Improving a minibinder against a Bacillota exonuclease domain-containing protein

The target is an exonuclease domain-containing protein from Bacillota, or possibly one domain of it: MDFIVFDLEWNVAGKVNKVDKATQDAIPFEIIEIGAVKLDAELRQTSKFSVFIRPRVYPVLSGQVASVTRRLQQSLKYGLTFPDAARGFLEWCGPDYLFCTWSENDTSALKMNLKYYGLADQLRVRCLDVQYLFDELIEQADMQRSIEYAVDFLRLPKSQPFHQAVNDAWYTGRILAEISAIMHKERPDLHLADRYAFDPNINRSSQLFLNDHVSVEEALTHLQSLPLHCPACESALTQTREWQLEGSKAQAGFTCPEHGRIIGKSRFRVKDSAKVQAFVTIRLDRDREA

The starting design is a 94-residue minibinder: MEIAIRLPSGLVTPVTLTRADANGELELSGEGRRLSPEDQDALFDALERLADAVAEAFREDPGRPLSEVVEALAAELEADPDEPRATIRLLRAD

Co-folded model of the target and the binder:
Amino acid sequence: MDFIVFDLEWNVAGKVNKVDKATQDAIPFEIIEIGAVKLDAELRQTSKFSVFIRPRVYPVLSGQVASVTRRLQQSLKYGLTFPDAARGFLEWCGPDYLFCTWSENDTSALKMNLKYYGLADQLRVRCLDVQYLFDELIEQADMQRSIEYAVDFLRLPKSQPFHQAVNDAWYTGRILAEISAIMHKERPDLHLADRYAFDPNINRSSQLFLNDHVSVEEALTHLQSLPLHCPACESALTQTREWQLEGSKAQAGFTCPEHGRIIGKSRFRVKDSAKVQAFVTIRLDRDREA
Amino acid sequence: MEIAIRLPSGLVTPVTLTRADANGELELSGEGRRLSPEDQDALFDALERLADAVAEAFREDPGRPLSEVVEALAAELEADPDEPRATIRLLRAD
Repeated sequence: MDFIVFDLEWNVAGKVNKVDKATQDAIPFEIIEIGAVKLDAELRQTSKFSVFIRPRVYPVLSGQVASVTRRLQQSLKYGLTFPDAARGFLEWCGPDYLFCTWSENDTSALKMNLKYYGLADQLRVRCLDVQYLFDELIEQADMQRSIEYAVDFLRLPKSQPFHQAVNDAWYTGRILAEISAIMHKERPDLHLADRYAFDPNINRSSQLFLNDHVSVEEALTHLQSLPLHCPACESALTQTREWQLEGSKAQAGFTCPEHGRIIGKSRFRVKDSAKVQAFVTIRLDRDREA
Repeated sequence: MEIAIRLPSGLVTPVTLTRADANGELELSGEGRRLSPEDQDALFDALERLADAVAEAFREDPGRPLSEVVEALAAELEADPDEPRATIRLLRAD
């Protein structure tokens, strides 16, 4: 089994890229670069893949994308079509692999673009979220970090420029290998793919925003009363652990009859006007205990 | 209804707004991600603005399509020069 570590760049609709509503609904993000590295079972790099994709749907790069790289603009002029690039990428992946990304957004963007071009309706491989692994197993800060932050934290060499898809994929692969090496030493019976790989075709999280509460305690009381549902199948959840406040955050446990353990997390913001807001995430437990 | 929220880091997060009510409670479906503190704070700001706009529409202009409420809010957010702030785009009205 190979590990295909990939990173994407994409363009979006905006004031400069207007398309009809049906098109925008079908493909809100258009992939313009695929960068990847292939790792063997020992997480050693065996090859790389890099392709630029000439944008068809959103041809004018957004200001933020364009300001990042002049080189990208020139490379996109001579890029492949998405169908040719995607077929080349999937052929390069080979017959037996698992996807690895720094963010789940890359998996979602790939699915969406494959579906738009009629190449696939779903991804038929399992995925690892390396950003999640870094937080869960290494830093344990319950925070989303950039690739560069994790490189610095792990004291890995910065031998390539950031913010290019193939280089970001390379760094993600180095981070995964380092996480694996640390876990092999500290928890030798832990197999990362077996424990943490997920099905990218099911919806794994949902969110609630609570806008106007008088206190964190009152917001928690409201949360305890809410009927919550599985993000994957919409079945009513059975609560297994009540919402418990730990500082400015709260956590609760649930089960879905079809999808197993569900974790609820809430972050609170107290406004100067004594207004309390909550952002609540309900998600499938990524820690798949055997 | 499908919207995209663009965060200060440059992250663009498509979400489906599956439920909204007159109390400003929003239910969203989409990719779950942990966010940096800056992005999380900007998300709170965007969702507060959305919740307020939707709740107002439920109370004071109930015939107004929510897609028009969201598009008006998106225009307001793009016109605001304050950075770093999240912006909202309507991707699909239903």

Strand 4 of the binder pairs with the target strand carrying Gln207 and Phe209. The following loop reaches target Ser205 and Gln144, and the binder's first helix lies across target Phe209, Phe279, Arg267 and Arg269. Below, substituted residues are always the binder's, and their contact partners are the target's. All structures and binding changes come from a computational model, not from measurement.

Trial 1. Leu26 pairs backbones with Phe209 and rests against it, while the Gly30 backbone hydrogen-bonds to Ser205. What happens with isoleucine in place of Leu26 and threonine in place of Gly30?

Result: Predicted binding is greatly reduced, and no reliable pose emerges. The loop may need glycine's flexibility, though neither substitution is tested alone. The starting design remains the parent, the design each trial builds on until another surpasses it.

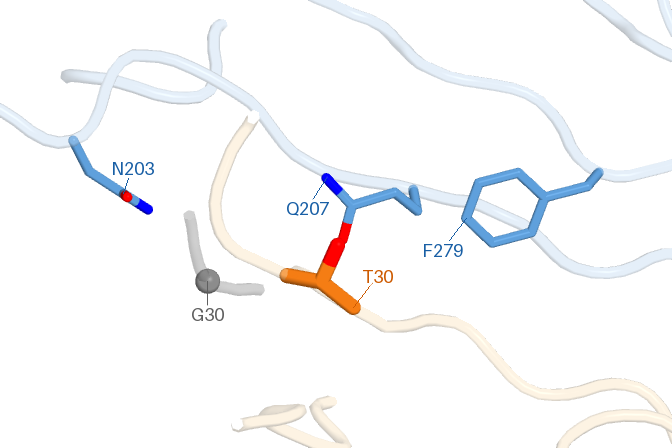
Threonine in place of Gly30, overlaid on the parent's pose near Asn203, Gln207 and Phe279, with the old residue gray, the new orange and the target blue. Dashes in these pictures mark polar contacts in a single prediction; the text counts only contacts that most of the models share.

Trial 2. Leu47, in the helix, touches Phe209 and Phe279. What about methionine in place of Leu47, together with isoleucine in place of Leu26, the strand partner of Phe209?

Result: The modelled interface improves, and both substitutions enter the parent. Each keeps the same partners, so the contacts offer no explanation; flexible methionine may fit the aromatic rings better.

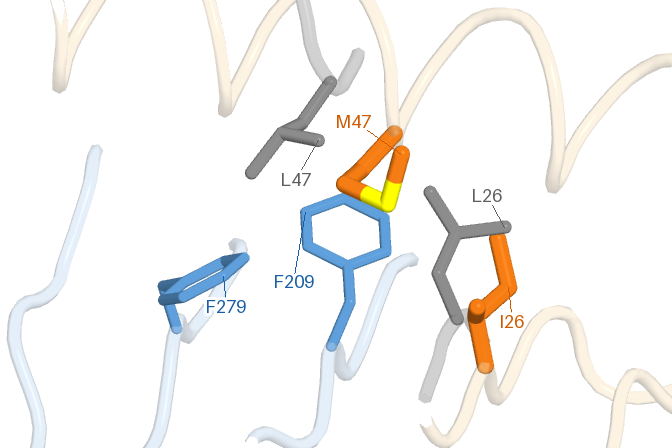
Isoleucine in place of Leu26 and methionine in place of Leu47, beside target Phe209 and Phe279.

Trial 3. Arg19 only grazes Leu208, while Met47 lies against Phe209 and Phe279. How do tryptophan in place of Arg19 and serine in place of Met47 fare?

Result: The pair is predicted to be severely damaging. Trp19 still just brushes Leu208, Ser47 loses Phe279, and the binder shifts. Small, polar serine probably leaves the hydrophobic patch poorly covered, though tryptophan may contribute.

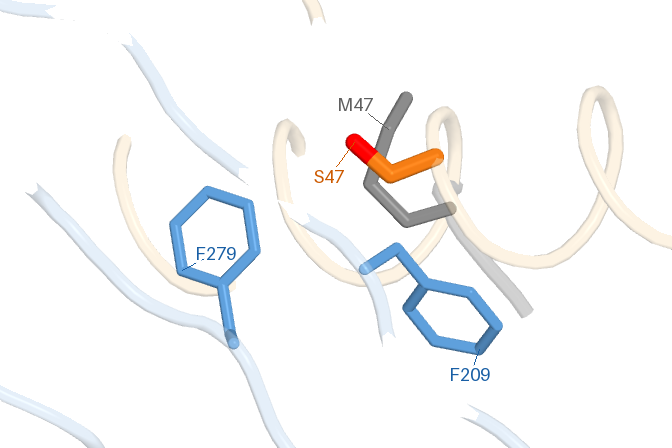
Serine in place of Met47, beside target Phe209 and Phe279.

Trial 4. The Glu31 backbone hydrogen-bonds to Asn203, and Asp45 forms a salt bridge with Arg269. What follows from tryptophan in place of Glu31 and glutamine in place of Asp45?

Result: The modelled interface deteriorates sharply. Trp31 engages Ser205 and Gln207, but Gln45 has no lasting contact. Either the lost charge pair or the bulkier loop could be responsible.

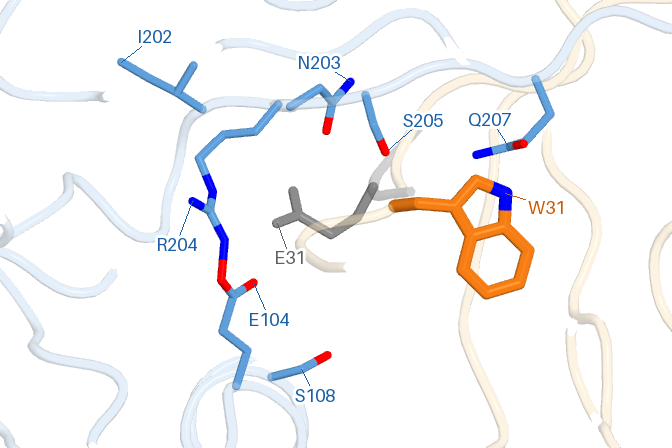
Tryptophan in place of Glu31, near target Asn203, Ser205 and Gln207.

Trial 5. Gly30 meets Ser205 through its backbone. What does leucine in place of Gly30 do?

Result: Predicted binding is reduced. Leu30 pairs backbones with Ser205 and touches Gln207, but binder Arg33 loses Asn105 and binder Phe44 loses Gln277. A side chain here seems to disturb contacts elsewhere.

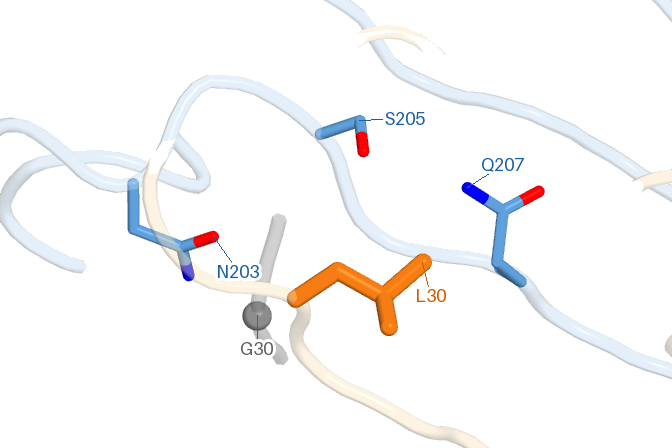
Leucine in place of Gly30, near target Asn203, Ser205 and Gln207.

Trial 6. Glu48 forms salt bridges with Arg269, Lys271 and Lys275, and both touches and hydrogen-bonds to Gln277. What would you expect from serine in place of Glu48?

Result: Predicted binding is improved, and Ser48 joins the parent. The salt bridges go, the Gln277 hydrogen bond stays, and strand 4 gains packing against Gln207 and Leu208. A small residue may let the binder settle better, and exposed salt bridges often contribute little because water competes for the charges.

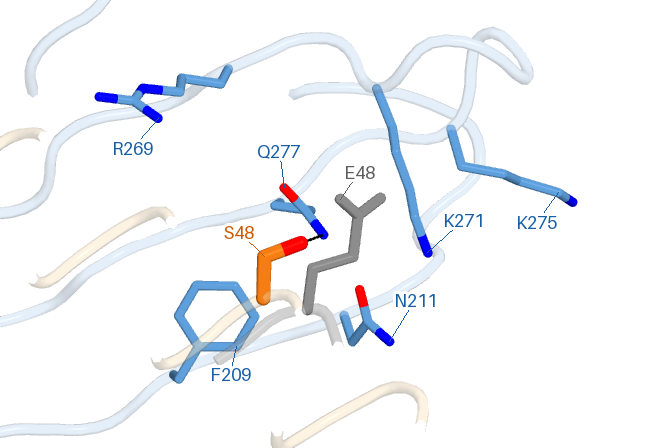
Serine in place of Glu48, among target Arg269, Lys271, Lys275 and Gln277.

Trial 7. Leu28 pairs backbones with Gln207 and leans on it. How does isoleucine in place of Leu28 compare?

Result: Predicted binding is essentially unchanged, so the parent keeps leucine. Ile28 makes the same contacts, suggesting that either hydrophobic shape supports the pairing.

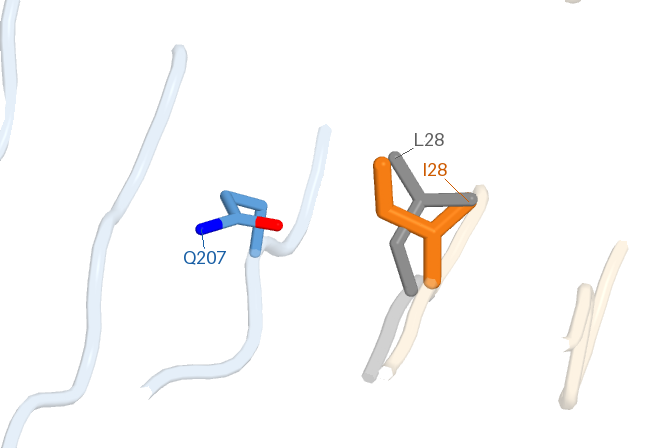
Isoleucine in place of Leu28, beside target Gln207.

Trial 8. Pro8, in a loop, has no persistent target contact, and Arg19, in strand 3, skims Leu208. What comes of isoleucine in place of Pro8 and histidine in place of Arg19?

Result: The pair is predicted to be advantageous and is carried forward. Neither new residue holds the target, although binder Ser48 now meets Phe209. Any benefit is presumably indirect and cannot be assigned to either substitution.

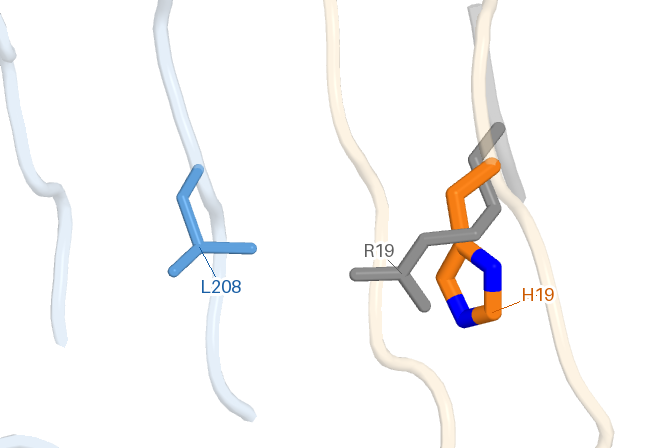
Histidine in place of Arg19, with target Leu208.

Trial 9. Glu27 lightly contacts Ser206, Gln207 and Leu208; Phe44 nestles among Phe209, Arg267, Arg269, Gln277 and Phe279. What about aspartate in place of Glu27 and glutamine in place of Phe44?

Result: Predicted binding is greatly reduced. Asp27 stays marginal, while Gln44 retains only Arg269 and Phe279. Losing the ring's broad packing surface is the likelier cause, though it is not isolated.

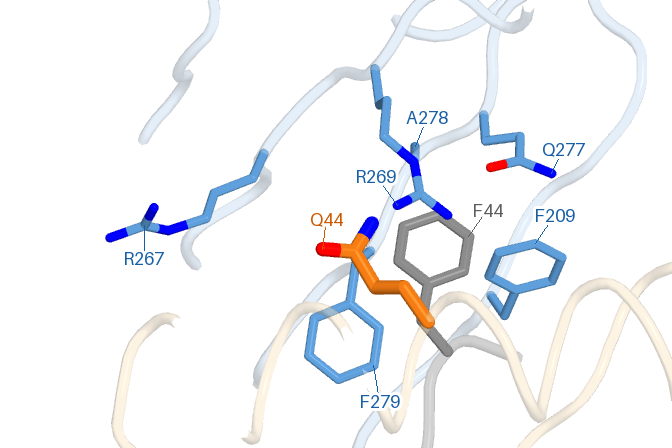
Glutamine in place of Phe44, among target Phe209, Arg267, Arg269 and Phe279.

Trial 10. Leu28 pairs with Gln207. Arg34 rests on Tyr132, bonds through its backbone to Gln144 and sits near the similarly charged Arg286. How do glutamine in place of Leu28 and isoleucine in place of Arg34 fare?

Result: The modelled interface deteriorates, and the binder moves. Gln28 trades backbone pairing for other hydrogen bonds to Ser205 and Gln207; Ile34 turns to Glu104, Asn105 and Arg283. These contacts apparently cannot replace the original anchors.

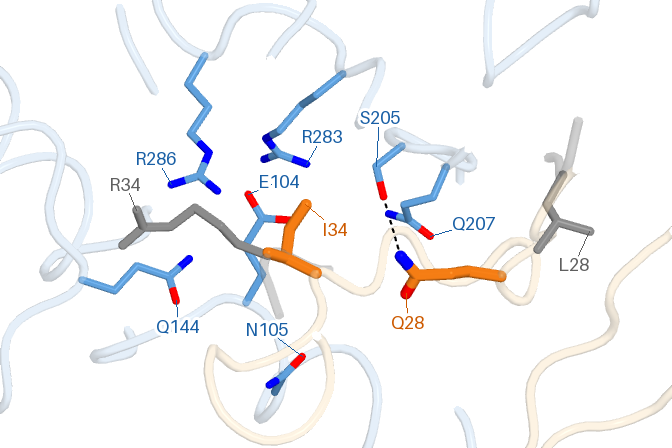
Isoleucine in place of Arg34 and glutamine in place of Leu28, with target Glu104, Gln144, Gln207 and Arg283.

Trial 11. Arg33 touches and hydrogen-bonds to Asn105, while its backbone bonds to Arg283. What does leucine in place of Arg33 do?

Result: It is predicted to be damaging. Leu33 still touches Asn105 but loses the hydrogen bonds, suggesting that this polar site suits a long hydrogen-bond donor.

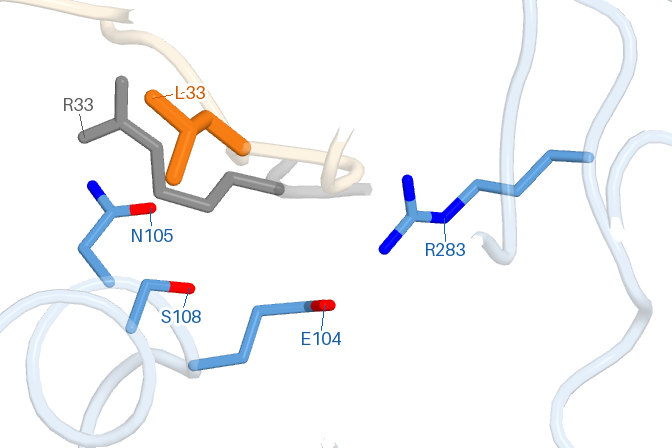
Leucine in place of Arg33, near target Asn105 and Arg283.

Trial 12. The Gly32 backbone bonds to Arg204 and Arg283, next to Arg33's hold on Asn105. What happens with tryptophan in place of Gly32 and histidine in place of Arg33?

Result: Predicted binding is reduced. Trp32 keeps Arg283 but exchanges Arg204 for Ser205 and Gln207, and His33 switches to Glu104 and Ser108. The rearranged loop probably fits less well despite its new bonds.

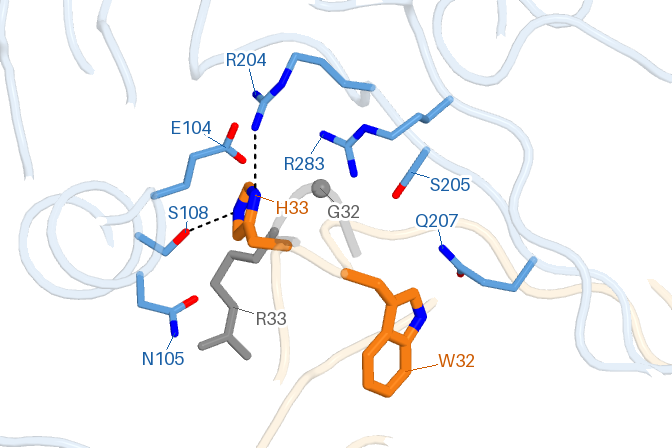
Histidine in place of Arg33 and tryptophan in place of Gly32, with target Glu104, Ser108, Ser205 and Gln207.

Trial 13. Ile26 pairs backbones with Phe209. What about restoring leucine in place of Ile26?

Result: The substitution is predicted to be tolerated, with no clear gain, so isoleucine stays. Leu26 keeps the pairing and adds packing against Phe209. This hints that methionine supplies the benefit in trial 2.

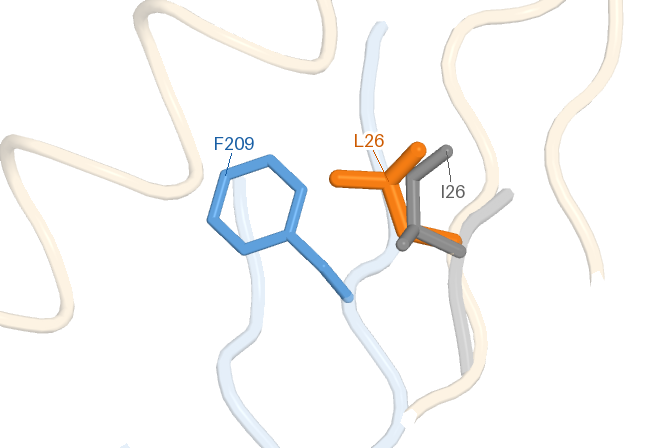
Leucine in place of Ile26, beside target Phe209.

Trial 14. Asp41 forms salt bridges with Arg267 and Arg269, and Ile26 pairs with Phe209. What follows from lysine in place of Ile26 and asparagine in place of Asp41?

Result: The modelled interface deteriorates severely. Lys26 loses the strand pairing, and Asn41 manages only a hydrogen bond to Arg267. Both the loosened strand and the missing negative charge plausibly contribute.

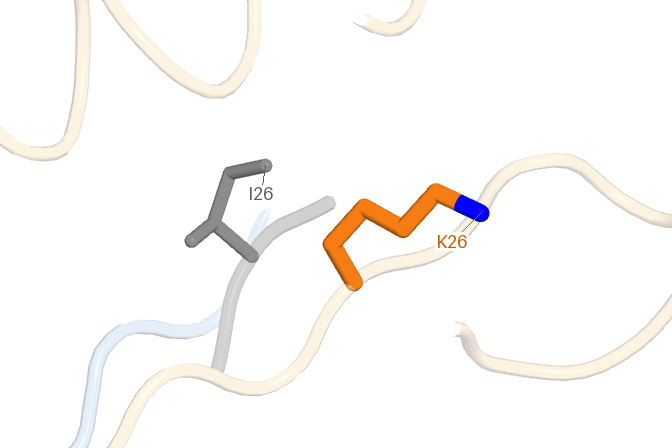
Lysine in place of Ile26, with the parent overlaid on the new pose.

Trial 15. The Gly30 backbone now bonds to Asn203, and Phe44 fills its site by Phe209 and Phe279. How do threonine in place of Gly30 and tryptophan in place of Phe44 compare?

Result: Predicted binding is reduced. Trp44 adds Phe268 and a hydrogen bond to Gln277. Thr30 bonds to Arg204 and Ser205, but binder Ser29, Gly32 and Arg33 lose hydrogen bonds. Replacing glycine is again suspect, leaving tryptophan's own effect unknown.

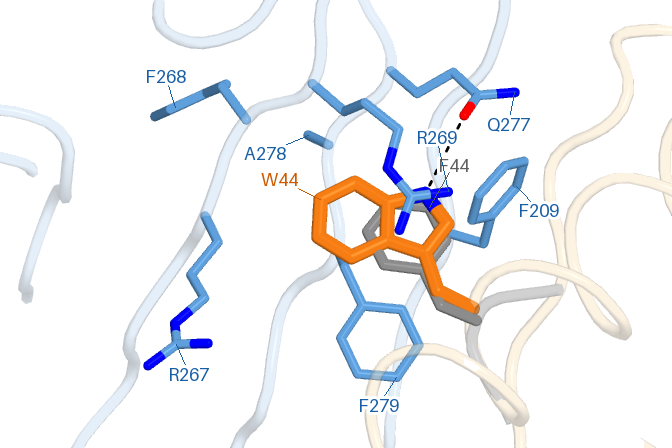
Tryptophan in place of Phe44, among target Phe209, Phe268, Gln277 and Phe279.

Trial 16. Thr13 brushes Met112, and the Glu31 backbone now bonds to Ser205. What comes of tyrosine in place of Thr13 and valine in place of Glu31?

Result: The pair is predicted to be damaging. Tyr13 finds no stable partner, and Val31 only grazes Asn203 and Ser205. Branched valine may restrict the loop's backbone, though tyrosine could share the blame.

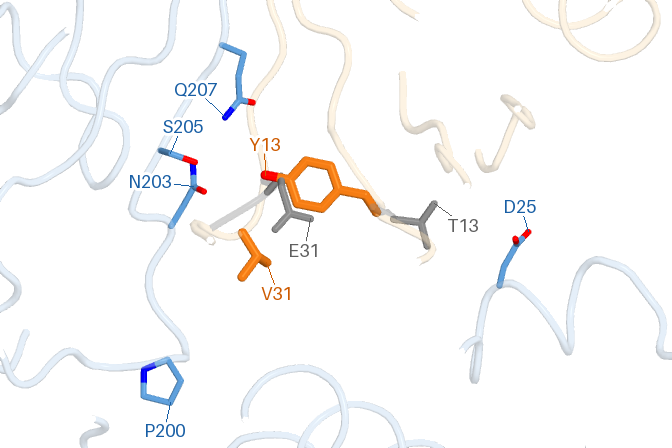
Valine in place of Glu31 and tyrosine in place of Thr13, with target Asp25, Asn203 and Ser205.

Trial 17. Leu11 scarcely reaches target Phe29, while Ser48 touches Phe209 and hydrogen-bonds to Gln277. What about arginine in place of Leu11 and leucine in place of Ser48?

Result: Predicted binding is greatly reduced, with no trustworthy pose to interpret. Leucine may crowd serine's site and cannot offer a side-chain hydrogen bond, or arginine may unsettle the binder's strand 2.

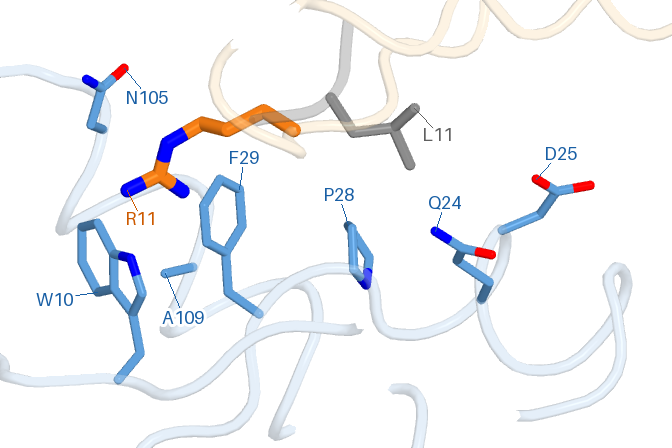
Arginine in place of Leu11, overlaid on the parent's pose near target Pro28 and Phe29.

The best design comes from trial 8 and carries Ile8, His19, Ile26, Met47 and Ser48. Its interface is confidently modelled, and its predicted binding is greatly improved over the start: MEIAIRLISGLVTPVTLTHADANGEIELSGEGRRLSPEDQDALFDAMSRLADAVAEAFREDPGRPLSEVVEALAAELEADPDEPRATIRLLRAD

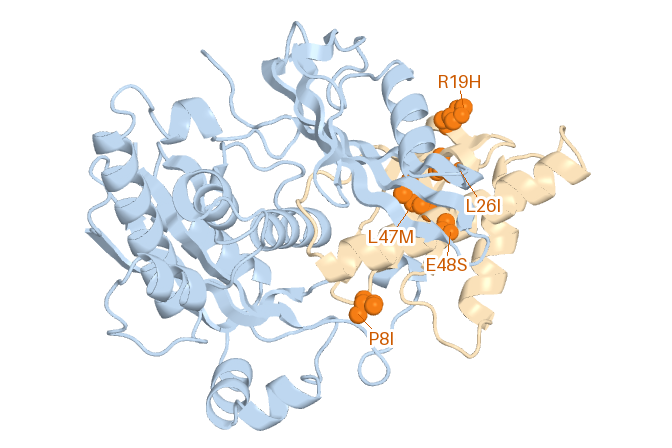
The final complex, with the target pale blue, the binder pale orange and the substituted side chains as orange spheres.

What, then, does this target want? The predictions favor a binder strand paired with target Gln207 and Phe209, with leucine or isoleucine at binder positions 26 and 28. On the helix, they favor Phe44 and Met47 against target Phe209 and Phe279, and small, polar Ser48 beside target Gln277. Acidic Asp41 and Asp45 appear to suit the target's arginines, though that evidence comes from paired substitutions.

In the binder's loop, the predictions favor keeping Gly30, Glu31 and Gly32 for backbone hydrogen bonds, Arg33 for target Asn105, and probably Arg34 by target Tyr132 and Gln144. They argue against bulky or branched replacements in that loop, polar residues at the hydrophobic anchors, and judging a design by its salt bridges alone.